The starting design was a 63-residue minibinder modelled against a globin domain-containing protein from Cucujiformia. Nothing here was measured in an experiment: all structures and effects on binding are computational predictions.

Target sequence: MGGVWSWRGSNRTGRTDDPDPTTGLTSRDRYLIKSTWANIMESPTDNGVALLVLYFEKFPDAKGVFPFKDVPTAELSTNARFRAHCNSVIYAVASIVDSVDNIDLLVPILEKVGRSHAPRNVTNELFMQLKETMLELFGKIMKKEEVEAWKKALEVVFTVITKALADN

Starting design: MTRQERYYKKMLKVYKENVDIYAETNDDPEEIQEAKLELRFLEKNPDAQQFGPPPSKEELLLQ

Here is the predicted structure of the unmutated complex.
Amino acid sequence: MGGVWSWRGSNRTGRTDDPDPTTGLTSRDRYLIKSTWANIMESPTDNGVALLVLYFEKFPDAKGVFPFKDVPTAELSTNARFRAHCNSVIYAVASIVDSVDNIDLLVPILEKVGRSHAPRNVTNELFMQLKETMLELFGKIMKKEEVEAWKKALEVVFTVITKALADN
Amino acid sequence: MTRQERYYKKMLKVYKENVDIYAETNDDPEEIQEAKLELRFLEKNPDAQQFGPPPSKEELLLQ
């Protein structure tokens, strides 16, 4: 069964399980992404802090490209500038989630993310490490099927972002 | 009000409060100025995407 979702096991939503040809996301995948994200948006700043603190704990070198590199990681959760930035990160993801049903809106949003980060010394590796961190955090708070939906979405998201980063 | 307008409004509130925090507790005028520049950046760039590191100090000063 290793991560292949059986059509015979379709849920009670009544939706077809046809993957989008560009993203690979089914209607159920997009539903799971939106429903789980709605829970995260109940506490956007705190969830953003949890994400970036985990990111710096897993990947200390990533912290070096942030203006918080000289603040001890244990003090970041109460640092007002850091909390404001974490809030902004969560709302950037919220914009991505809002566009998950419409690739014509999603791709320009992601390309803008890649372009805007080019002058900030961000590498493809740093974005891939952020993707890994997001999936680890989601694994602590979501069900397996929900995490698999996010894994599919984040693969597309970070592929577009890193290509746009490299092209600029 | 669209969702993007609600997100912007919530971010704006957080950045305004950030300025108030540094102004009230001020140990360093440069920190107050950086907080004000961050707010100005958001006001001038309402659709900015902050998915990795924030704008550098140099980017903030160009606003």

The binder's first helix lay along the target from Ala80 to Asp98, while Glu34 and Glu38 in its second helix formed salt bridges with target Arg81. In the following loop, binder Asp47 paired with target Lys112, Phe51 sat among hydrophobic side chains, and the Gly52 backbone hydrogen-bonded to target His85 and His117. Three prolines led toward the third helix, where binder Glu59 paired with target Arg120.

Every replacement below was made in the binder. Each mutant was built on and compared with the parent, meaning the best design at that point.

## p.Tyr7Asn and p.Ser56Thr

Tyr7, in the first helix, lay against target Tyr91, Ala94 and Asp98 and hydrogen-bonded to the last. Loop residue Ser56 had no consistent partner. Predicted affinity rose, and both replacements were carried forward. Asn7 retained only the contact with target Tyr91, while Thr56 reached target Arg120. The added loop contact may have helped, but neither replacement was tested alone.

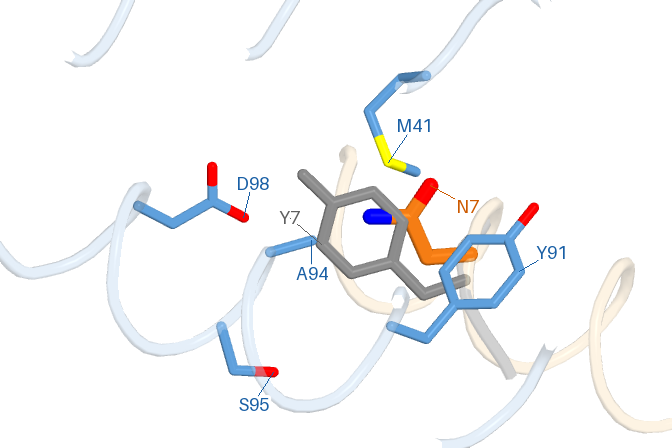
The p.Tyr7Asn site, with the old side chain gray, the new one orange, and target residues including Tyr91 and Asp98 blue. In every panel, a dashed line is a polar contact in that particular model; only those that persist from model to model count as bonds in the text.

## p.Met11Val

Met11 rested on target Ser88 and Tyr91 from the first helix. Predicted affinity was essentially unchanged, so the parent stayed. Valine reached the same two residues, suggesting that a shorter hydrophobic side chain could cover this patch.

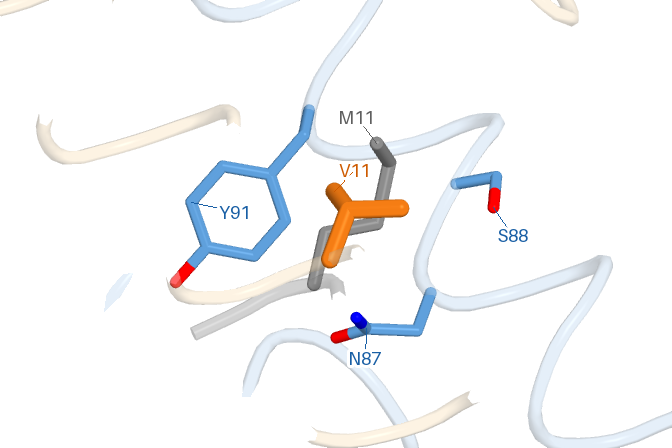
The p.Met11Val site beside target Asn87, Ser88 and Tyr91.

## p.Glu38Ser and p.Pro53Ala

Glu38 formed a salt bridge with target Arg81. In the loop, Pro53 touched target Phe66 and Val122, and its backbone hydrogen-bonded to target His117 and Arg120. The pair was computed to be strongly unfavorable and was dropped. The mutant could not be placed reliably on the target. Losing proline's rigidity was a plausible cost, though inseparable here from losing the charge.

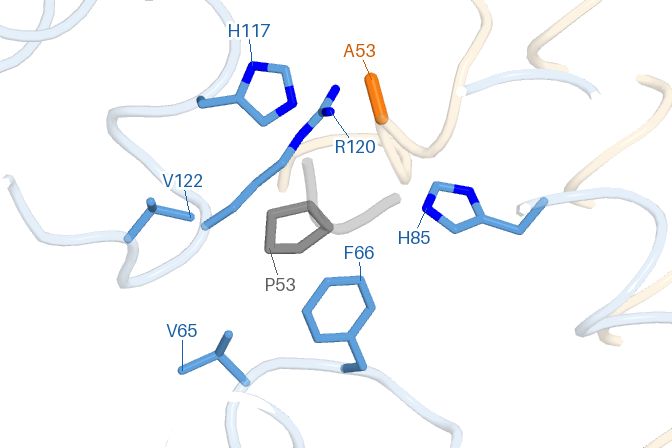
The p.Pro53Ala site, overlaid on the parent's pose, near target Phe66, His117, Arg120 and Val122.

## p.Glu38Lys

This replacement reversed the charge of the second-helix glutamate paired with target Arg81. Predicted affinity fell sharply, and the parent was kept. No dependable binding geometry emerged, but repulsion between lysine and arginine was a likely cause.

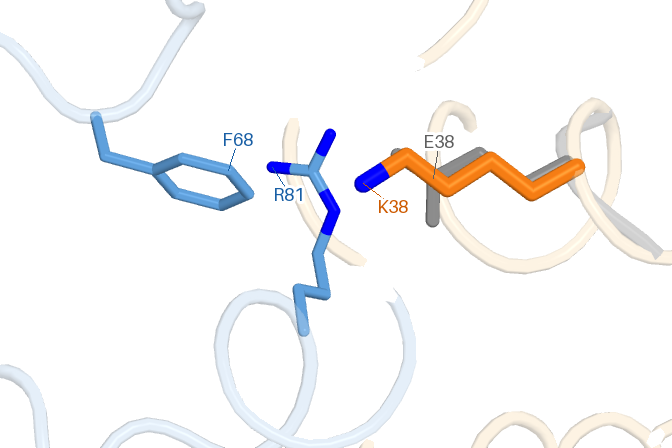
The p.Glu38Lys site, overlaid on the parent's pose, with target Phe68 and Arg81.

## p.Asn18Trp and p.Gln49Ala

Asn18, in the first helix, touched target Ala80 and hydrogen-bonded to its backbone, while loop residue Gln49 lay against target Ile109 and Val113. Together the replacements were computed to be highly unfavorable, and neither was retained. The binder's position became uncertain. Tryptophan may have crowded the target helix, or alanine may have removed useful packing.

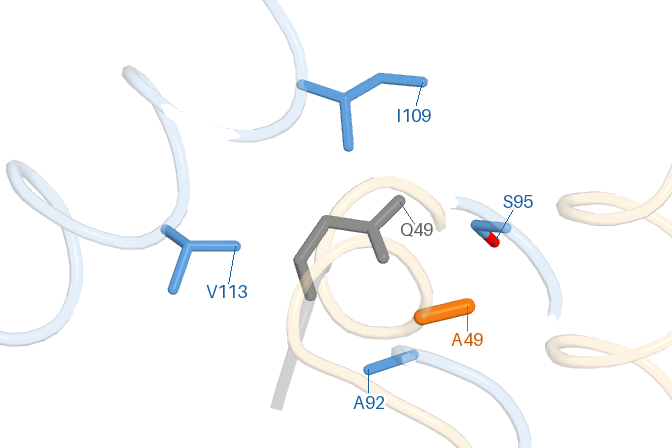
The p.Gln49Ala site, superimposed on the parent's pose, near target Ile109 and Val113.

## p.Pro53Asp

Pro53, which met target Phe66 and Val122, was here replaced alone. A steep fall in predicted affinity left the parent in place. There was no trustworthy complex to inspect, but aspartate would bring a charge to a nonpolar patch and free a backbone that proline had restrained.

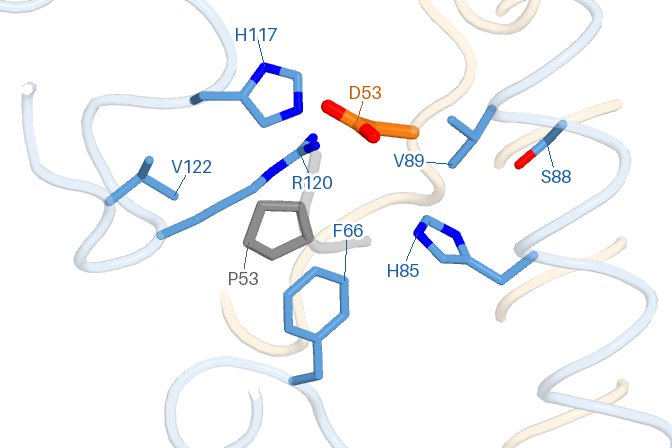
The p.Pro53Asp site, laid onto the parent's pose, among target Phe66, His85, His117 and Val122.

## p.Gly52His and p.Pro54Ser

The Gly52 backbone bridged target His85 and His117, and Pro54 contacted target Phe66, Pro67 and His85. Predicted affinity fell far below the parent's, and the mutant was set aside. Its placement was unresolved. Histidine may have obstructed the loop's close approach and serine may have loosened it, in unknown shares.

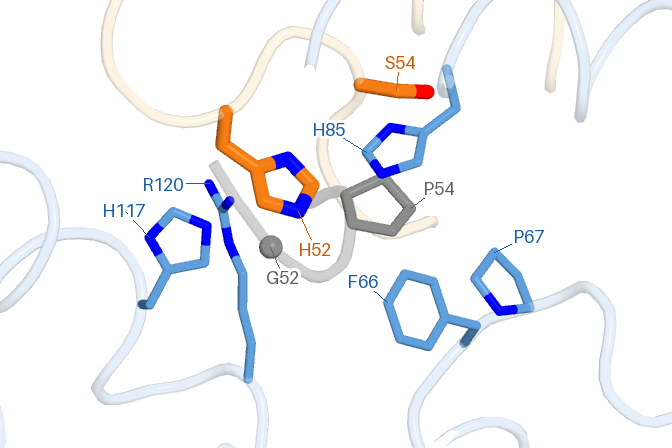
The p.Gly52His and p.Pro54Ser sites, overlaid on the parent's pose, with target Phe66, Pro67, His85 and His117.

## p.Asp47Tyr

Loop residue Asp47 made a salt bridge with target Lys112. Tyrosine was computed to be very unfavorable and was not kept. It only grazed the lysine, the binder shifted, and binder Tyr15 lost its hydrogen bonds to target Ala84 and Ser88. The charge pair probably helped to position the binder as a whole.

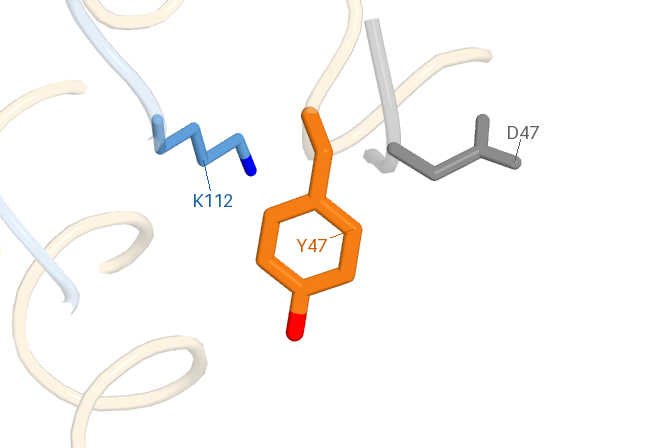
The p.Asp47Tyr site beside target Lys112, with the parent laid onto the mutant's pose.

## p.Phe51Leu and p.Leu62Lys

Phe51 occupied a hydrophobic pocket that included target Val89, Val93, Val113, Leu130 and Phe158. Leu62, in the third helix, made no lasting contact. Predicted affinity rose, making this mutant the parent. Leu51 touched a smaller set, target Val113, Phe127, Leu130 and Phe158, while Lys62 also lacked a steady partner. Leucine may have fitted more comfortably, or lysine may have suited an exposed position; the contacts did not settle which.

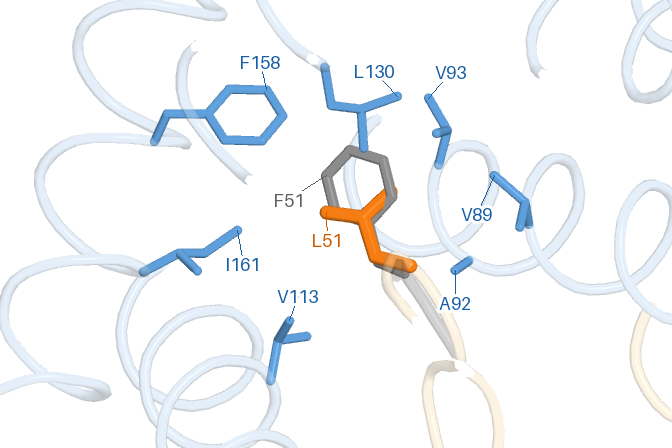
The p.Phe51Leu site among target Val89, Val93, Val113, Leu130 and Phe158.

## p.Gln50Tyr

Gln50 hydrogen-bonded from the loop to target Ser88. With tyrosine there, predicted affinity held about level, and the parent was retained. The ring lay against target His85 and Ser88, so packing apparently made up for the lost hydrogen bond.

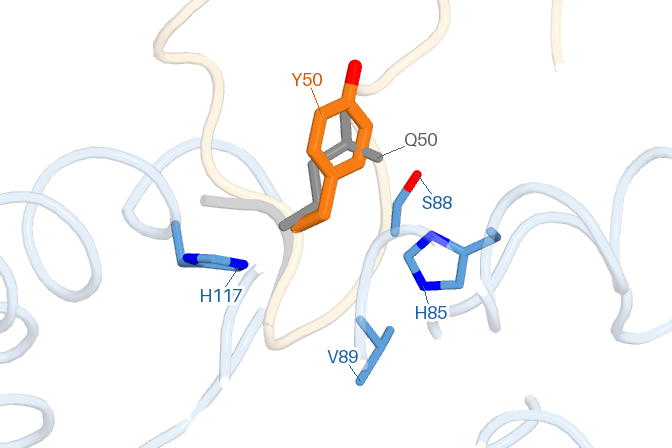
The p.Gln50Tyr site near target His85, Ser88, Val89 and His117.

## p.Asn7Val and p.Lys10Leu

Asn7 and Lys10, a turn apart in the first helix, both touched target Tyr91. The combination was computed to be strongly unfavorable and was discarded. Both new side chains still met that tyrosine, although binder Tyr15 lost its hydrogen bond to target Ala84 and its packing against target Ser88. Polar residues may suit this edge better, but the contacts explained little of so large a loss.

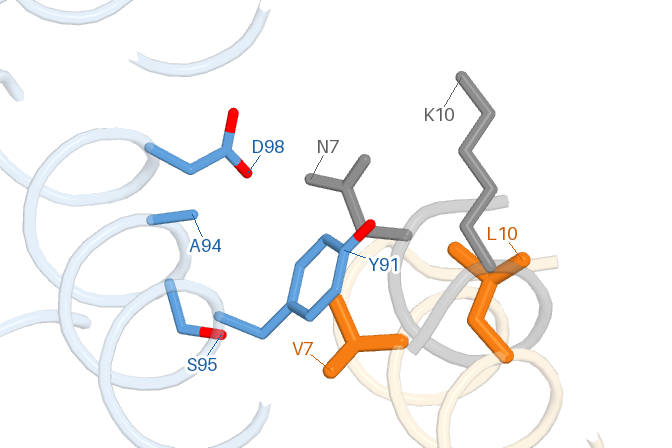
The p.Asn7Val and p.Lys10Leu sites facing target Tyr91, Ala94, Ser95 and Asp98.

## p.Asn18Asp

Asn18 still touched target Ala80 and hydrogen-bonded to its backbone. The replacement was computed to be favorable and joined the parent. Asp18 lost that bond but lay against target Ala80 and Ala84. Along the helix, new hydrogen bonds linked binder Asn7 to target Asp98 and the binder Met11 backbone to target Asn87. The helix may have seated better, and a negative charge may have suited nearby target Arg81 and Arg83, although Asp18 formed no salt bridge.

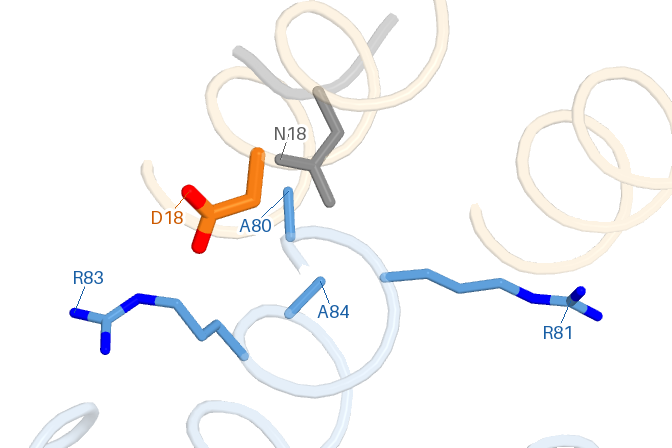
The p.Asn18Asp site with target Ala80, Arg81, Arg83 and Ala84.

## p.Gly52Asn

This replacement added a side chain where the loop backbone bonded to target His85 and His117. Predicted affinity fell heavily, so glycine stayed. Asn52 hydrogen-bonded to target Ser116 and His117, but the bond to target His85 disappeared and the binder moved. The new bonds apparently could not repay the disturbance of glycine's close fit.

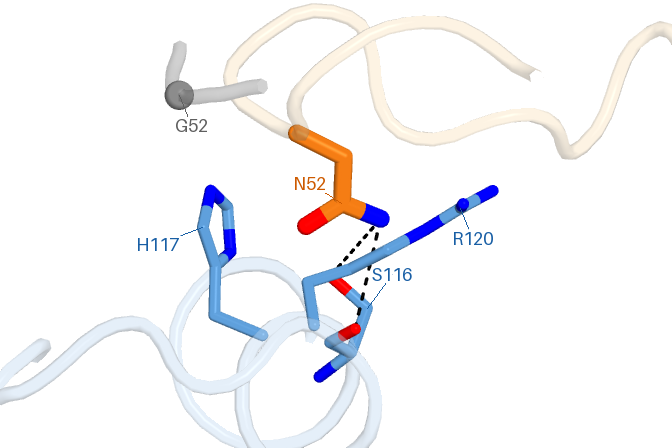
The p.Gly52Asn site beside target Ser116, His117 and Arg120.

## p.Pro53Glu

In this parent, Pro53 touched target Val65, Phe66, His117 and Val122, with a backbone hydrogen bond to target Arg120. Glutamate was computed to be highly unfavorable and was not carried forward. It preserved most of those contacts, so they alone did not explain the result. As with aspartate, the likely costs were charge in nonpolar surroundings and a looser backbone.

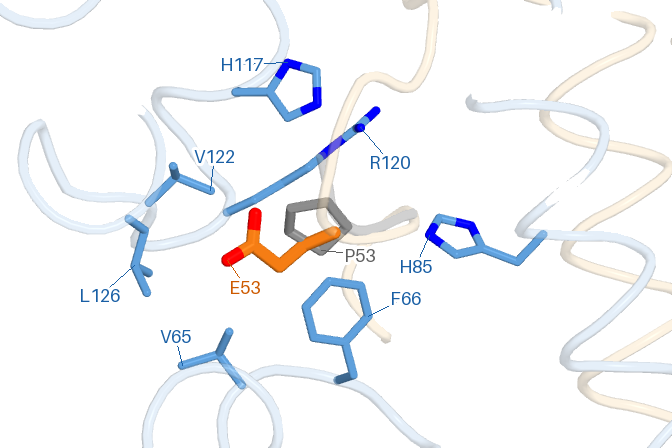
The p.Pro53Glu site among target Val65, Phe66, Arg120 and Val122.

## p.Glu38Leu and p.Gln49Ser

Glu38 paired with target Arg81, while Gln49 touched target Ala92 and Val113 and hydrogen-bonded to target Ser95. There was a large fall in predicted affinity, and the parent stood. Leu38 had no stable partner, and Ser49 reached only target Val113. Binder Leu51 also lost contact with target Phe127. Shortening residue 49 may have unsettled the loop, but leucine could have contributed too.

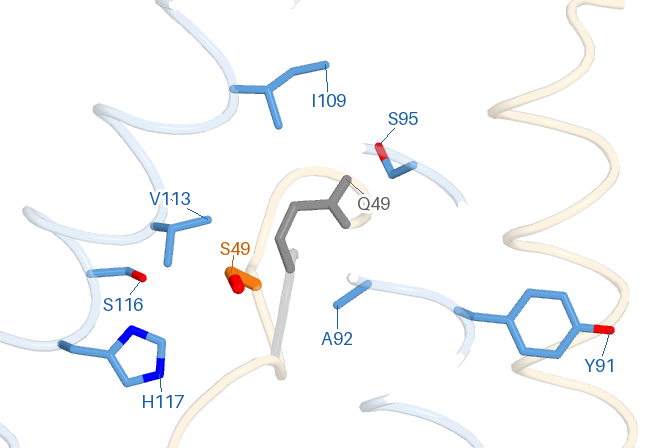
The p.Gln49Ser site near target Ala92, Ser95 and Val113.

## p.Gln4Met and p.Glu38Ser

Gln4, early in the first helix, only brushed target Asp98, whereas Glu38 held its salt bridge with target Arg81. Predicted affinity scarcely moved, and neither replacement was adopted. Met4 rested on target Ser95. Ser38 hardly reached target Arg81, but binder Glu31 formed a new salt bridge to it. The Glu38 bridge thus seemed dispensable in this setting, perhaps because Glu31 or the methionine compensated.

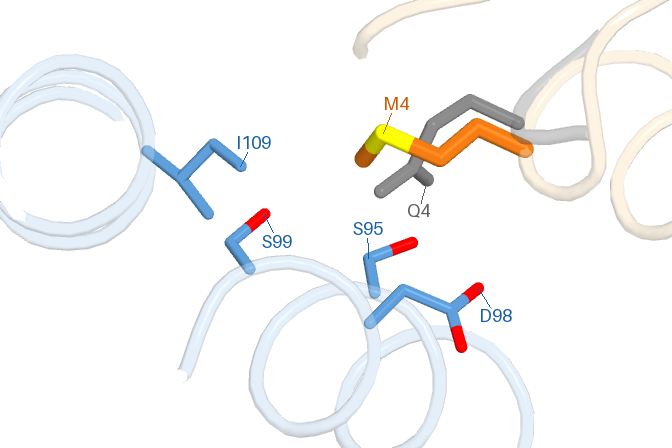
The p.Gln4Met site with target Ser95, Asp98, Ser99 and Ile109.

## p.Leu51Pro and p.Glu59Trp

Leu51 sat in the hydrophobic pocket, and third-helix Glu59 touched target Pro119 and paired with target Arg120. Predicted affinity fell steeply, and the pair was dropped. Pro51 merely skimmed the pocket, while Trp59 found no regular contact. Either the underfilled pocket or the missing salt bridge could have driven the loss.

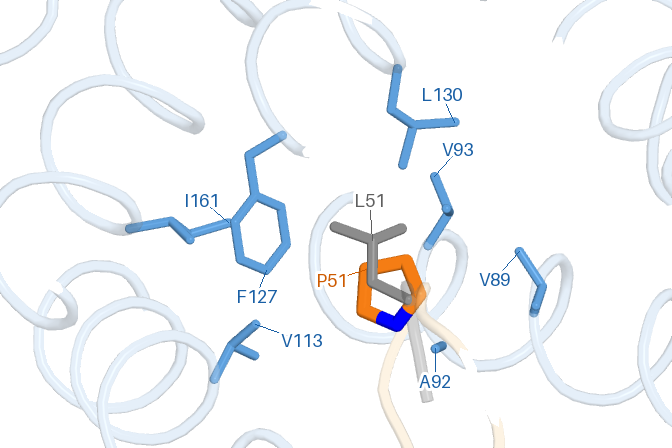
The p.Leu51Pro site among target Val89, Val93, Val113, Phe127 and Leu130.

## p.Ala35Phe and p.Gly52Phe

Ala35 touched target Arg81 from the second helix, and the Gly52 backbone bonded to both target histidines. This mutant was computed to be unfavorable, leaving the parent unchanged. Phe35 covered target Ala80, Arg81 and Ala84, and Phe52 reached a hydrophobic group including target Leu52, Tyr55, Phe66 and Leu130. However, the backbone bond to target His85 was lost, as were binder Gln49's contacts with target Ser95 and Val113. Added packing at either site may have partly offset the cost of replacing glycine.

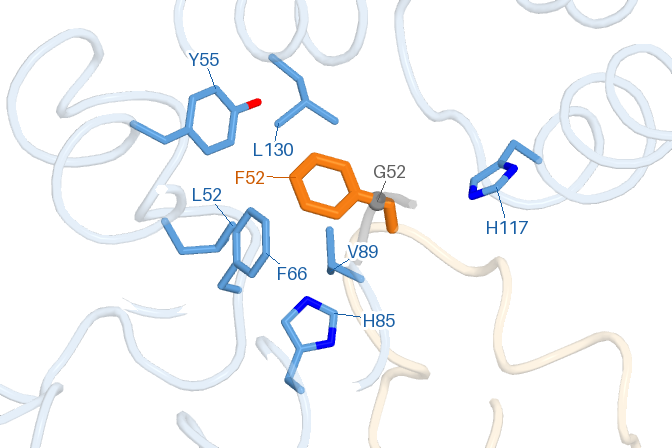
The p.Gly52Phe site among target Leu52, Tyr55, Phe66, His85 and His117.

## The best design and the target's preferences

The best of the ranked variants carried p.Tyr7Asn, p.Asn18Asp, p.Phe51Leu, p.Ser56Thr and p.Leu62Lys. Its predicted affinity was far above that of the start, and its interface was modelled with confidence. Of these replacements, only p.Asn18Asp was assessed alone.

Final design: MTRQERNYKKMLKVYKEDVDIYAETNDDPEEIQEAKLELRFLEKNPDAQQLGPPPTKEELLKQ

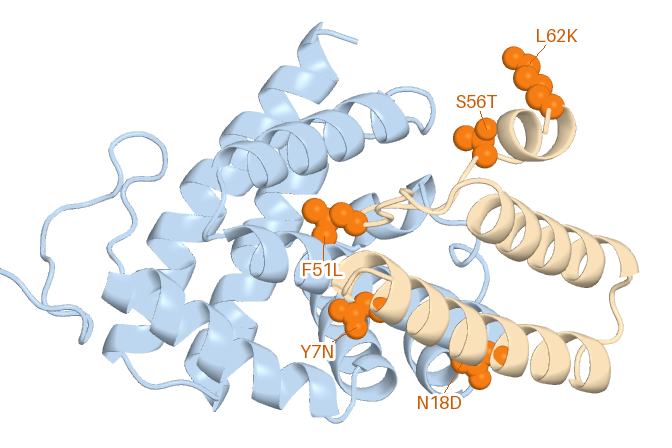
The whole final complex, with the target pale blue, the binder pale orange, and side chains that differ from the start as orange spheres.

The predictions favored a closely fitted binder loop: an acid at 47 for target Lys112, a hydrophobic side chain such as leucine at 51, glycine at 52 between the target histidines, and proline at 53 against target Phe66 and Val122. Binder Gln49, Pro54 and Glu59 also seemed worth preserving, though that evidence came only from double mutants. On the helices, the predictions favored aspartate at 18, acidic residues facing target Arg81 and, more tentatively, polar side chains at 7 and 10. Position 11 tolerated valine, and position 50 tolerated tyrosine.

They argued against lysine at 38, tyrosine at 47, an acid at 53 and added side chains at 52, with proline at 51 also suspect. Extra contacts were a poor guide to predicted affinity when they came at the expense of the loop's fit.